Designing a nanobody against Hhal_0948

The target is Hhal_0948, a UPF0235 family protein from Halorhodospira. Its binding site combines an acidic helical turn, neighbouring strands bearing a tryptophan, and proline-rich loops near the C terminus.

Target sequence: MPWITPDPEQDAWLVHVRVTPRAKRESLDVEGERLRVRLNTPPVDGKANTALRKLLARQFGVAKSAVSLLRGERSRDKTVRITAPKQWPAGLPHPGEPPAP

Starting nanobody, 124 residues: DVQLVESGGGLVQPGGSLRLSCAASGRTSSLGAMGWFRQAPGKEREFIGAIYIFSGSAYYAVSEKGRFTISRDNSKNTLYLQMNSLRPEDTAVYYCAAKESPTVTRRAERYDYWGQGTLVTVSS

Folding the sequences together gives this model.
């Protein structure tokens, strides 16, 4: 399963995230079927979810309201909808694009 | 501002094929997705399919599986719709549409730019 899949009914992408809290710096890395998201927050559910939405909103160029946590509110494994992004995060592949050599 | 111009419409017999073109011009570097819609007389505009600009991957409405193919000539900023095995119910005005966000959707109101349409008539 890819780390990101289309949601054409919602004009959006679904991102399958694995969160790592208490990281020294924030980062996004594709790891197989998930996007590893490292957050510089304590592992308290509310803070991590807020930081996740803020980071993804900035990276995809949308307001936080366009970033919806659909599954995994209390889990490291989350499903996030990103509606009508205005940009693509630097260094992340587009879906269906061959991997860089 | 982006301009879209469709061409290739016309009269074709049932069972025939037709290839529509949509030439995009203007600030085309801002586009994230392009697609095709159609509107038959007395009916609402119907989504056919759309393509992601960055990858060339296409998404089709379920009802159009197998007979229609969307492709793009990146060097010419031209979107194509290949239609095979045409039927009288395919008679419609066909519209090219484009949007800046790199998402595809069947929701017509999410598309920023539209062509004037090209008429396809399928009749014996």
């Amino acid at each position: 399963m890819p780390w990101i899949t289309p949601d054409p009914e919602q004009d959006a992408w679904l991102v399958h995230v694995r969160v790592t809290p208490r990281a020294k710096r924030e980062s996004l890395d594709v790891e197989g079927e998930r996007l590893r998201v490292r957050l510089n927050t304590p592992p308290v559910d509310g803070k991590a979810n807020t930081a996740l939405r803020k980071l993804l909103a900035r990276q995809f160029g949308v307001a936080k309201s366009a970033v919806s946590l659909l599954r995994g509110e209390r889990s490291r494994d989350k499903t996030v909808r990103i509606t009508a992004p205005k940009q693509w995060p630097a260094g992340l592949p587009h879906p269906g694009e061959p991997p860089a050599p | 501002d982006v301009q879209l111009v469709e061409s290739g419409g016309g009269l074709v017999q049932p069972g025939g094929s037709l290839r529509l073109s949509c030439a995009a011009s203007g600030r085309t570097s801002s586009l994230g997705a392009m697609g095709w819609f159609r509107q038959a007389p007395g009916k609402e505009r119907e989504f056919i399919g759309a393509i992601y600009i960055f990858s060339g991957s296409a998404y089709y409405a379920v009802s159009e599986k197998g007979r229609f193919t969307i492709s793009r000539d990146n060097s010419k900023n031209t979107l194509y719709l290949q239609m095979n095995s045409l039927r009288p119910e395919d008679t419609a005005v066909y519209y090219c549409a484009a949007k800046e966000s790199p998402t595809v959707t069947r929701r017509a109101e999410r598309y920023d730019y539209w062509g004037q349409g090209t008429l396809v008539t399928v009749s014996s």

All structures and outcomes here are computed predictions, with no binding measurements behind them. Numbering is sequential along each chain and follows no antibody scheme.

Initially, the binder's CDR2 loop rests against target Pro8, Trp13, His94 and Pro95, while its CDR3 loop meets the stretch from Pro8 to Trp13, along with Ala84 and Pro85. Each design makes one change to the parent sequence, meaning the best binder so far, and only an improvement replaces that parent.

Q: Is tyrosine in place of binder Thr103 predicted to improve on the parent sequence?

A: No, it is a large step backward. This CDR3 threonine hydrogen-bonds to target Asp11 and nestles against Ala12, Trp13 and Pro85. With tyrosine, no reliable complex is predicted, which suggests that the space is too tight for a ring.

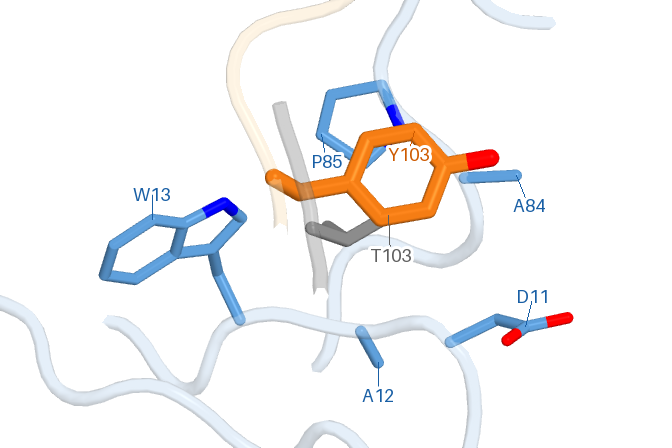
Tyrosine (orange, new) in place of binder Thr103 (gray, old), with target Asp11, Trp13 and Pro85 in blue. Here and below, any dashes link polar atoms that lie close in one sampled model; the text follows the consensus of the predictions, so the two can differ.

Q: Does threonine in place of binder Phe54 sacrifice predicted binding strength?

A: Yes, strength is lost. In CDR2, phenylalanine touches target Trp13, His94 and Pro95, whereas threonine reaches only His94. Binder Ser55 and Ser57 gain hydrogen bonds to the Pro95 backbone, but apparently these cannot make up for the missing ring.

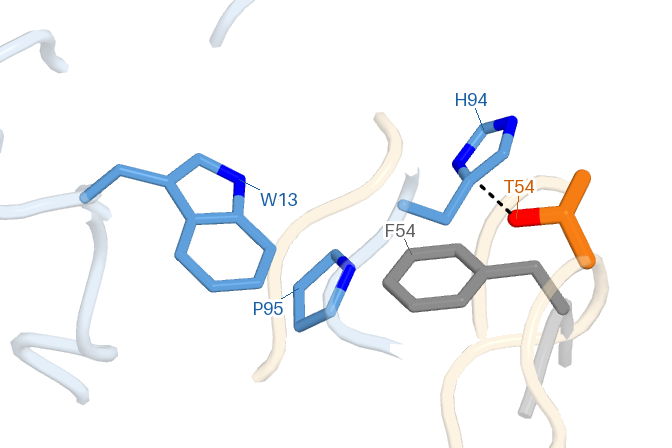
Threonine in place of binder Phe54, beside target Trp13, His94 and Pro95.

Q: Suppose valine stands in place of binder Tyr52. Is a poorer binder expected?

A: Yes, a poorer one. Both side chains touch target Trp13 from CDR2, and binder Phe54 and Ser55 even gain contacts with target Trp88 and Pro95, respectively. The contacts alone do not explain the decline, though valine may cover the tryptophan less well.

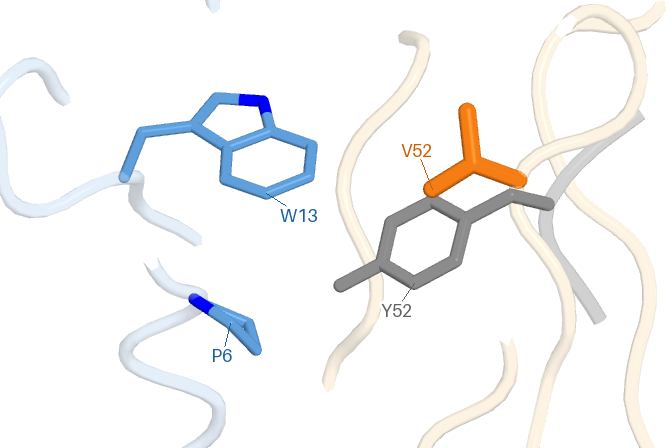
Valine in place of binder Tyr52, near target Pro6 and Trp13.

Q: Is the target predicted to be held less tightly with arginine in place of binder Tyr52?

A: Yes, much less tightly. The ring that lies against target Trp13 is gone, and the nanobody cannot be placed with any certainty. A flexible, charged chain seems a poor substitute for an aromatic face.

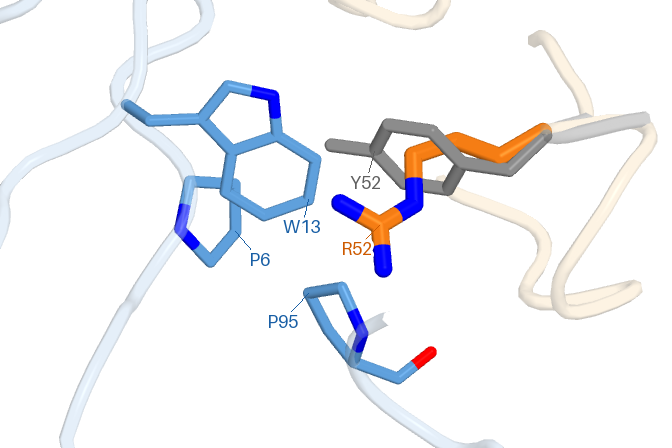
Arginine in place of binder Tyr52, laid onto the parent's pose with target Pro6, Trp13 and Pro95.

Q: Does tyrosine in place of binder Val104 improve or worsen modelled binding?

A: It worsens it greatly. This CDR3 valine only grazes target Pro8 and Asp11, yet the tyrosine design finds no convincing fit. A residue with little direct contact may still help to shape its loop.

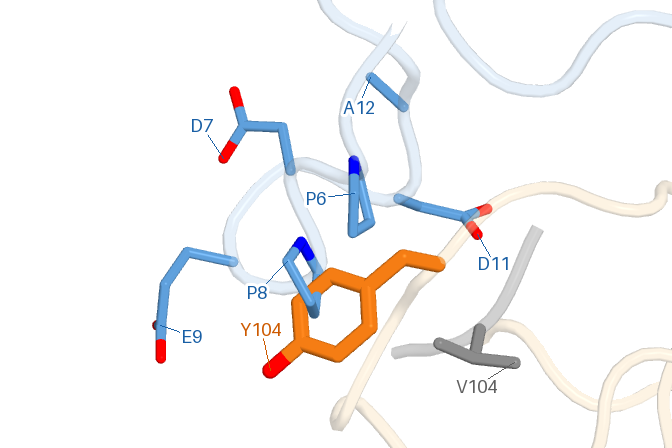
Tyrosine in place of binder Val104, laid onto the parent's pose near target Pro8, Glu9 and Asp11.

Q: What is the predicted effect on binding of alanine in place of binder Tyr52?

A: Strongly negative. Alanine removes most of the side chain that meets target Trp13, and no dependable complex emerges. Since it adds neither bulk nor charge, lost packing is the likely cause.

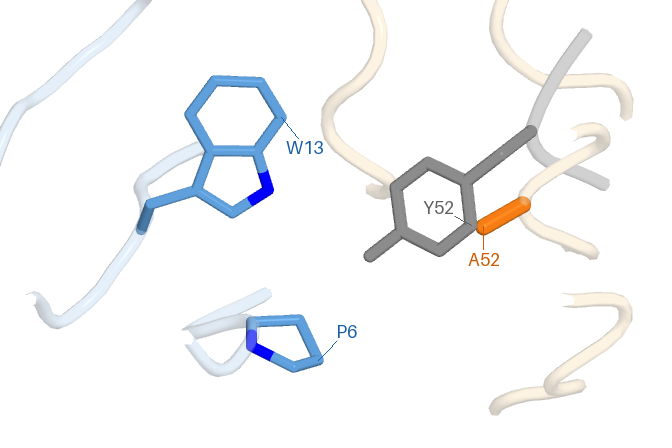
Alanine in place of binder Tyr52, with target Pro6 and Trp13.

Q: Is phenylalanine in place of binder Thr105 expected to improve on the parent sequence?

A: No, it is a major setback. Threonine, in CDR3, hydrogen-bonds to the backbone of target Pro8 and leans on Asp11. Phenylalanine is larger and has no hydroxyl, and either difference could explain why its binding position is left uncertain.

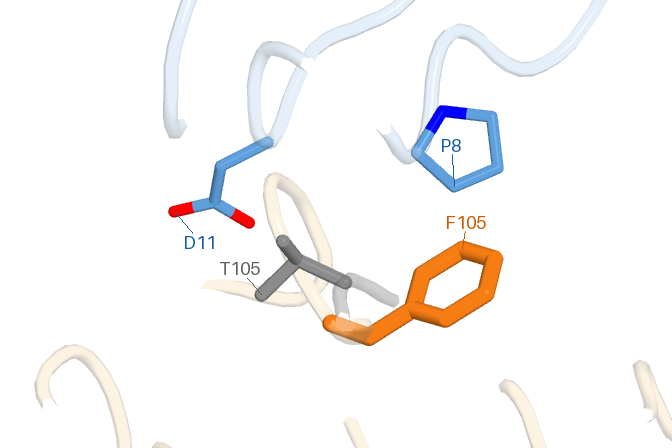
Phenylalanine in place of binder Thr105, laid onto the parent's pose beside target Pro8 and Asp11.

Q: Does asparagine in place of binder Val104 sacrifice computed binding strength?

A: Yes, a great deal of it. Valine's light touch on target Pro8 and Asp11 gives way to an unresolved binding arrangement. Asparagine is close to valine in size, so bulk cannot account for both failures here. The loop may need a compact, branched, nonpolar residue.

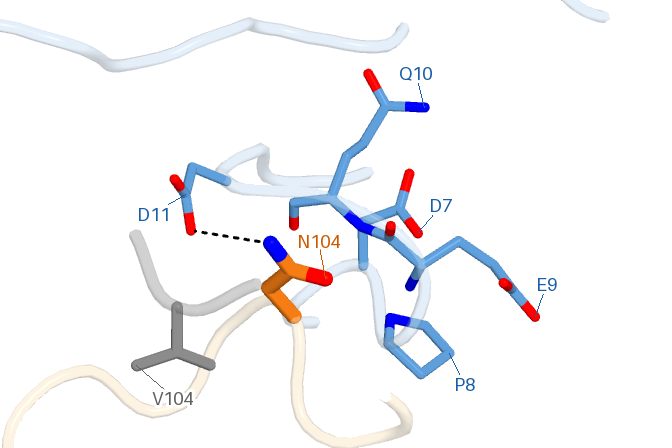
Asparagine in place of binder Val104, alongside target Asp7 through Asp11.

Q: Suppose histidine stands in place of binder Phe54. Is the nanobody predicted to bind more poorly?

A: No, better, and this design becomes the parent sequence. Histidine keeps the contact with target His94 but gives up Trp13 and Pro95. Binder Tyr52 now hydrogen-bonds to His94 and touches Pro95, and binder Ser55 meets target Gly96, although binder Ser101 leaves target Ala84. The smaller, polar ring may let its neighbours settle more favourably.

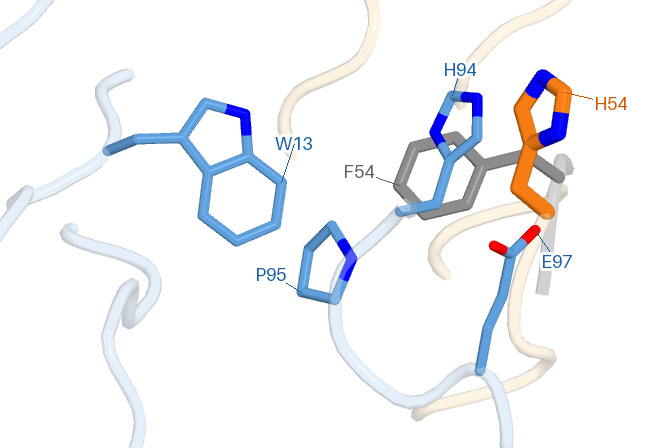
Histidine in place of binder Phe54, with target Trp13, His94, Pro95 and Glu97.

Q: Will the modelled grip on the target loosen with leucine in place of binder Thr105?

A: Yes, greatly. Leucine touches target Pro8 and bonds to it backbone to backbone, but threonine's side-chain hydrogen bond and its contact with target Asp11 disappear. The nanobody shifts, and its Tyr52 leaves target Trp13, His94 and Pro95 for Pro6. New contacts with target Gly96 and Glu9 apparently do not compensate.

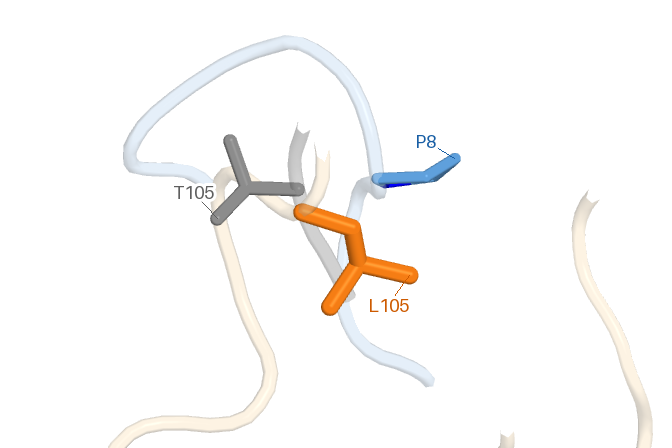
Leucine in place of binder Thr105 near target Pro8, with the parent laid onto the new pose.

Q: Is serine in place of binder His54 predicted to improve or worsen binding?

A: It worsens it sharply. Serine still touches target His94 and even hydrogen-bonds to it. However, binder Tyr52 loses its own bond to His94 and its contact with Pro95, while binder Pro102 parts from target Trp88. A new hydrogen bond has to be weighed against losses around it.

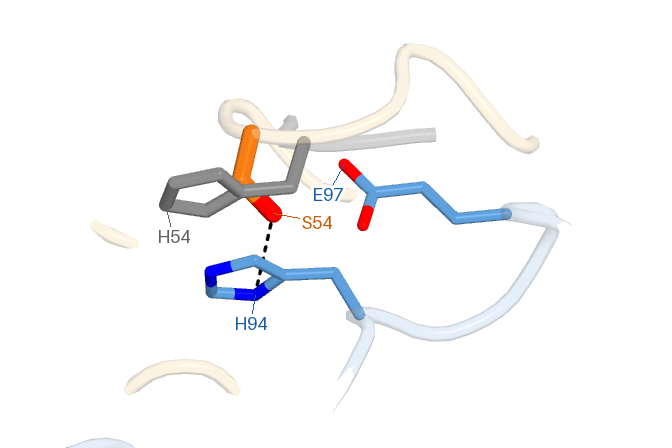
Serine in place of binder His54, beside target His94 and Glu97.

Q: What is the computed effect on binding of tyrosine in place of binder His54?

A: Neutral. Tyrosine rests against target His94 as histidine does. Given the other results here, this position seems to prefer an aromatic ring with a polar group. The parent sequence keeps histidine.

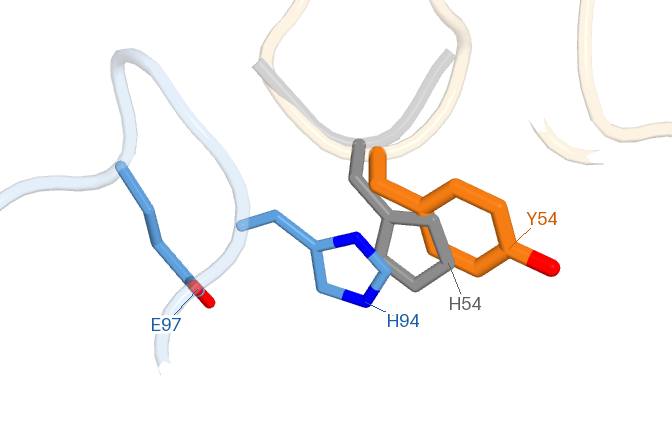
Tyrosine in place of binder His54, beside target His94 and Glu97.

Q: Is tryptophan in place of binder Tyr59 a predicted improvement on the parent sequence?

A: No, a step backward. This CDR2 position trades its contact with target Pro8 for Pro6, while binder Ser55 and Pro102 lose touch with target Gly96 and Trp88, respectively. The larger ring may nudge both loops out of position.

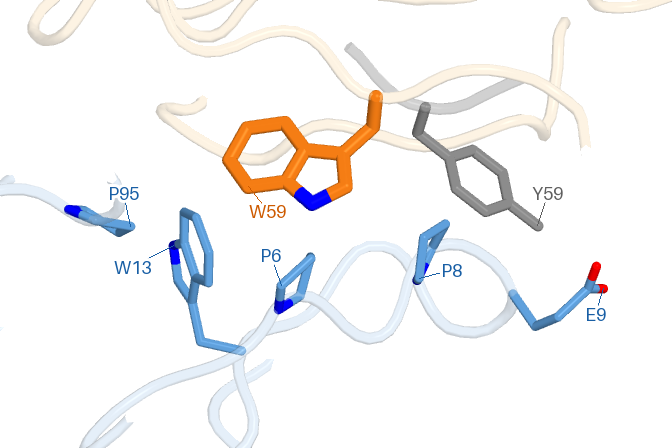
Tryptophan in place of binder Tyr59, near target Pro6, Pro8 and Trp13.

Q: Does tyrosine in place of binder Arg107 cost predicted binding strength?

A: Yes, heavily. This CDR3 arginine only skims target Glu9 and Gln10, whereas tyrosine lies against Glu9 and hydrogen-bonds to its backbone. Binder Pro102 also gains target Lys86, and binder Ser55 loses target Gly96. These contacts do not explain so large a drop, but removing a positive charge near an acidic patch might.

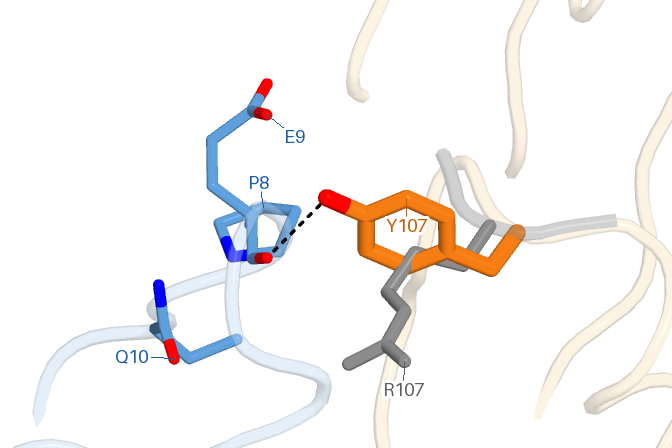
Tyrosine in place of binder Arg107, with target Pro8, Glu9 and Gln10.

Q: Suppose lysine stands in place of binder Tyr52. Is poorer binding expected?

A: Yes, far poorer. In the current parent, tyrosine touches target Trp13 and Pro95 and hydrogen-bonds to His94. Lysine, like arginine, yields no trustworthy complex, adding to the evidence that a long, charged chain cannot stand in for this ring.

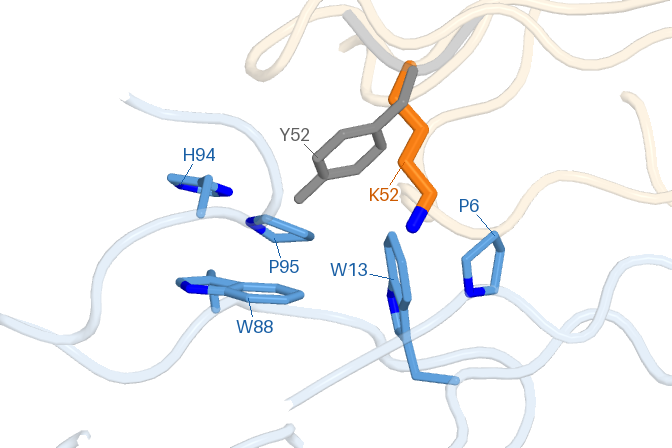
Lysine in place of binder Tyr52, laid onto the parent's pose with target Trp13, His94 and Pro95.

Q: Is the target expected to be bound less tightly with alanine in place of binder Thr105?

A: Yes, much less tightly. Alanine lacks the hydroxyl that bonds to the backbone of target Pro8, and the design has no well-defined fit. Small and large replacements have now failed alike, pointing to that hydroxyl as the likely requirement.

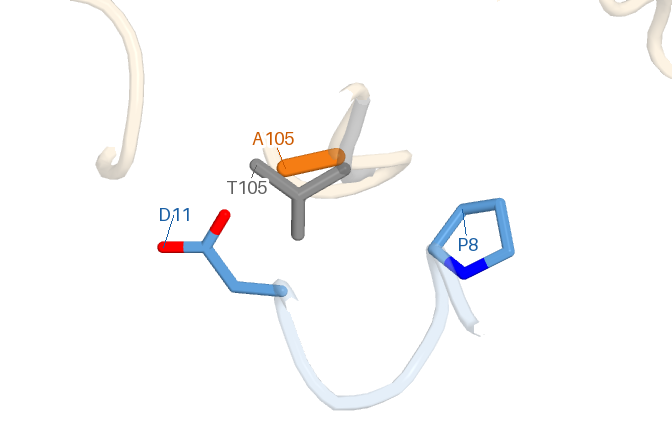
Alanine in place of binder Thr105, beside target Pro8 and Asp11.

Q: Does leucine in place of binder Pro102 improve or worsen predicted binding?

A: It improves it, and the change joins His54 in the parent sequence. This CDR3 position keeps its backbone hydrogen bond to target Trp13 and its contact with Trp88. Leucine also reaches target Lys86 and Gln87 and bonds backbone to backbone with Pro85, plausibly through the amide hydrogen that proline lacks.

Nearby, binder Glu100 forms a salt bridge with target Lys86, and binder Ser101 trades its bond to Pro85 for contact with target Ala84. The gain comes even though binder Tyr52 loses its links to target His94 and Pro95.

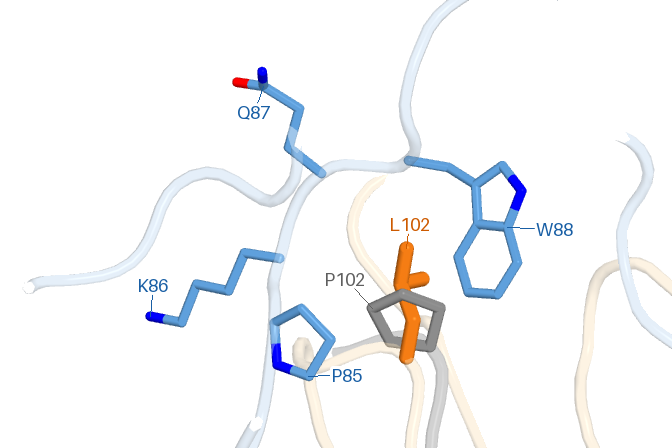
Leucine in place of binder Pro102, alongside target Pro85, Lys86, Gln87 and Trp88.

Q: What, is the modelled effect on binding of serine in place of binder Thr103?

A: Positive, and the change is kept. Serine retains the hydrogen bond to target Asp11, adds another to its backbone and still touches Trp13, though it packs less widely. Binder Tyr52 regains its bond to target His94, and binder Arg106 bonds backbone to backbone with target Pro8, while the salt bridge from binder Glu100 is lost. Shedding a methyl group may help the hydroxyl settle into a tight space, consistent with tyrosine's failure here.

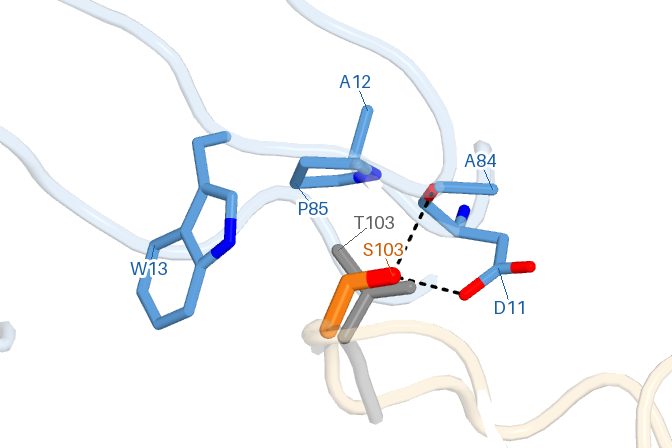
Serine in place of binder Thr103, with target Asp11, Ala12, Trp13 and Pro85.

The best design overall carries His54, Leu102 and Ser103. It is predicted to bind far better than the starting nanobody, and its interface is modelled with confidence.

Final sequence: DVQLVESGGGLVQPGGSLRLSCAASGRTSSLGAMGWFRQAPGKEREFIGAIYIHSGSAYYAVSEKGRFTISRDNSKNTLYLQMNSLRPEDTAVYYCAAKESLSVTRRAERYDYWGQGTLVTVSS

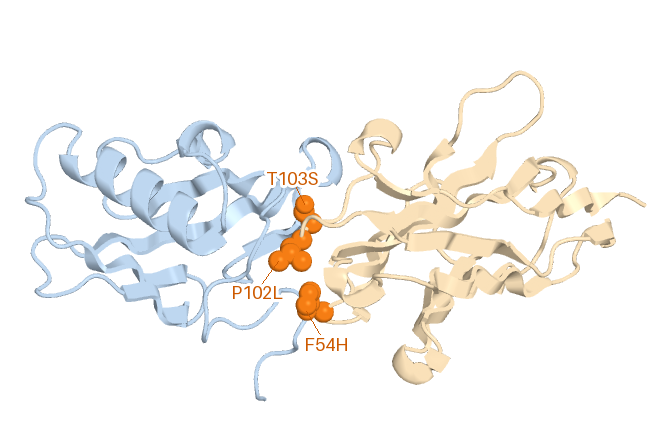
The final complex, with the target pale blue, the binder pale orange and the changed side chains as orange spheres.

In CDR2, the predictions favour aromatic side chains facing target Trp13, His94 and Pro95: tyrosine at binder position 52, and a polar ring, histidine or tyrosine, at 54. Tyrosine is preferred to tryptophan at 59, although that position is not among the final contacts.

In CDR3, they favour leucine at 102, lying along target Pro85 to Trp88, and small hydroxyl side chains at 103 and 105, bonding to target Asp11 and the Pro8 backbone. Binder Lys99 and Arg110 form salt bridges with target Asp11, as binder Arg106 does with target Glu9, though no design tests these positions.

The predictions argue against small or positively charged residues at binder position 52, small ones at 54, a large ring at 103 and nonpolar replacements at 105. They also favour keeping binder Val104 and Arg107, which appear to matter far more than their faint contacts suggest.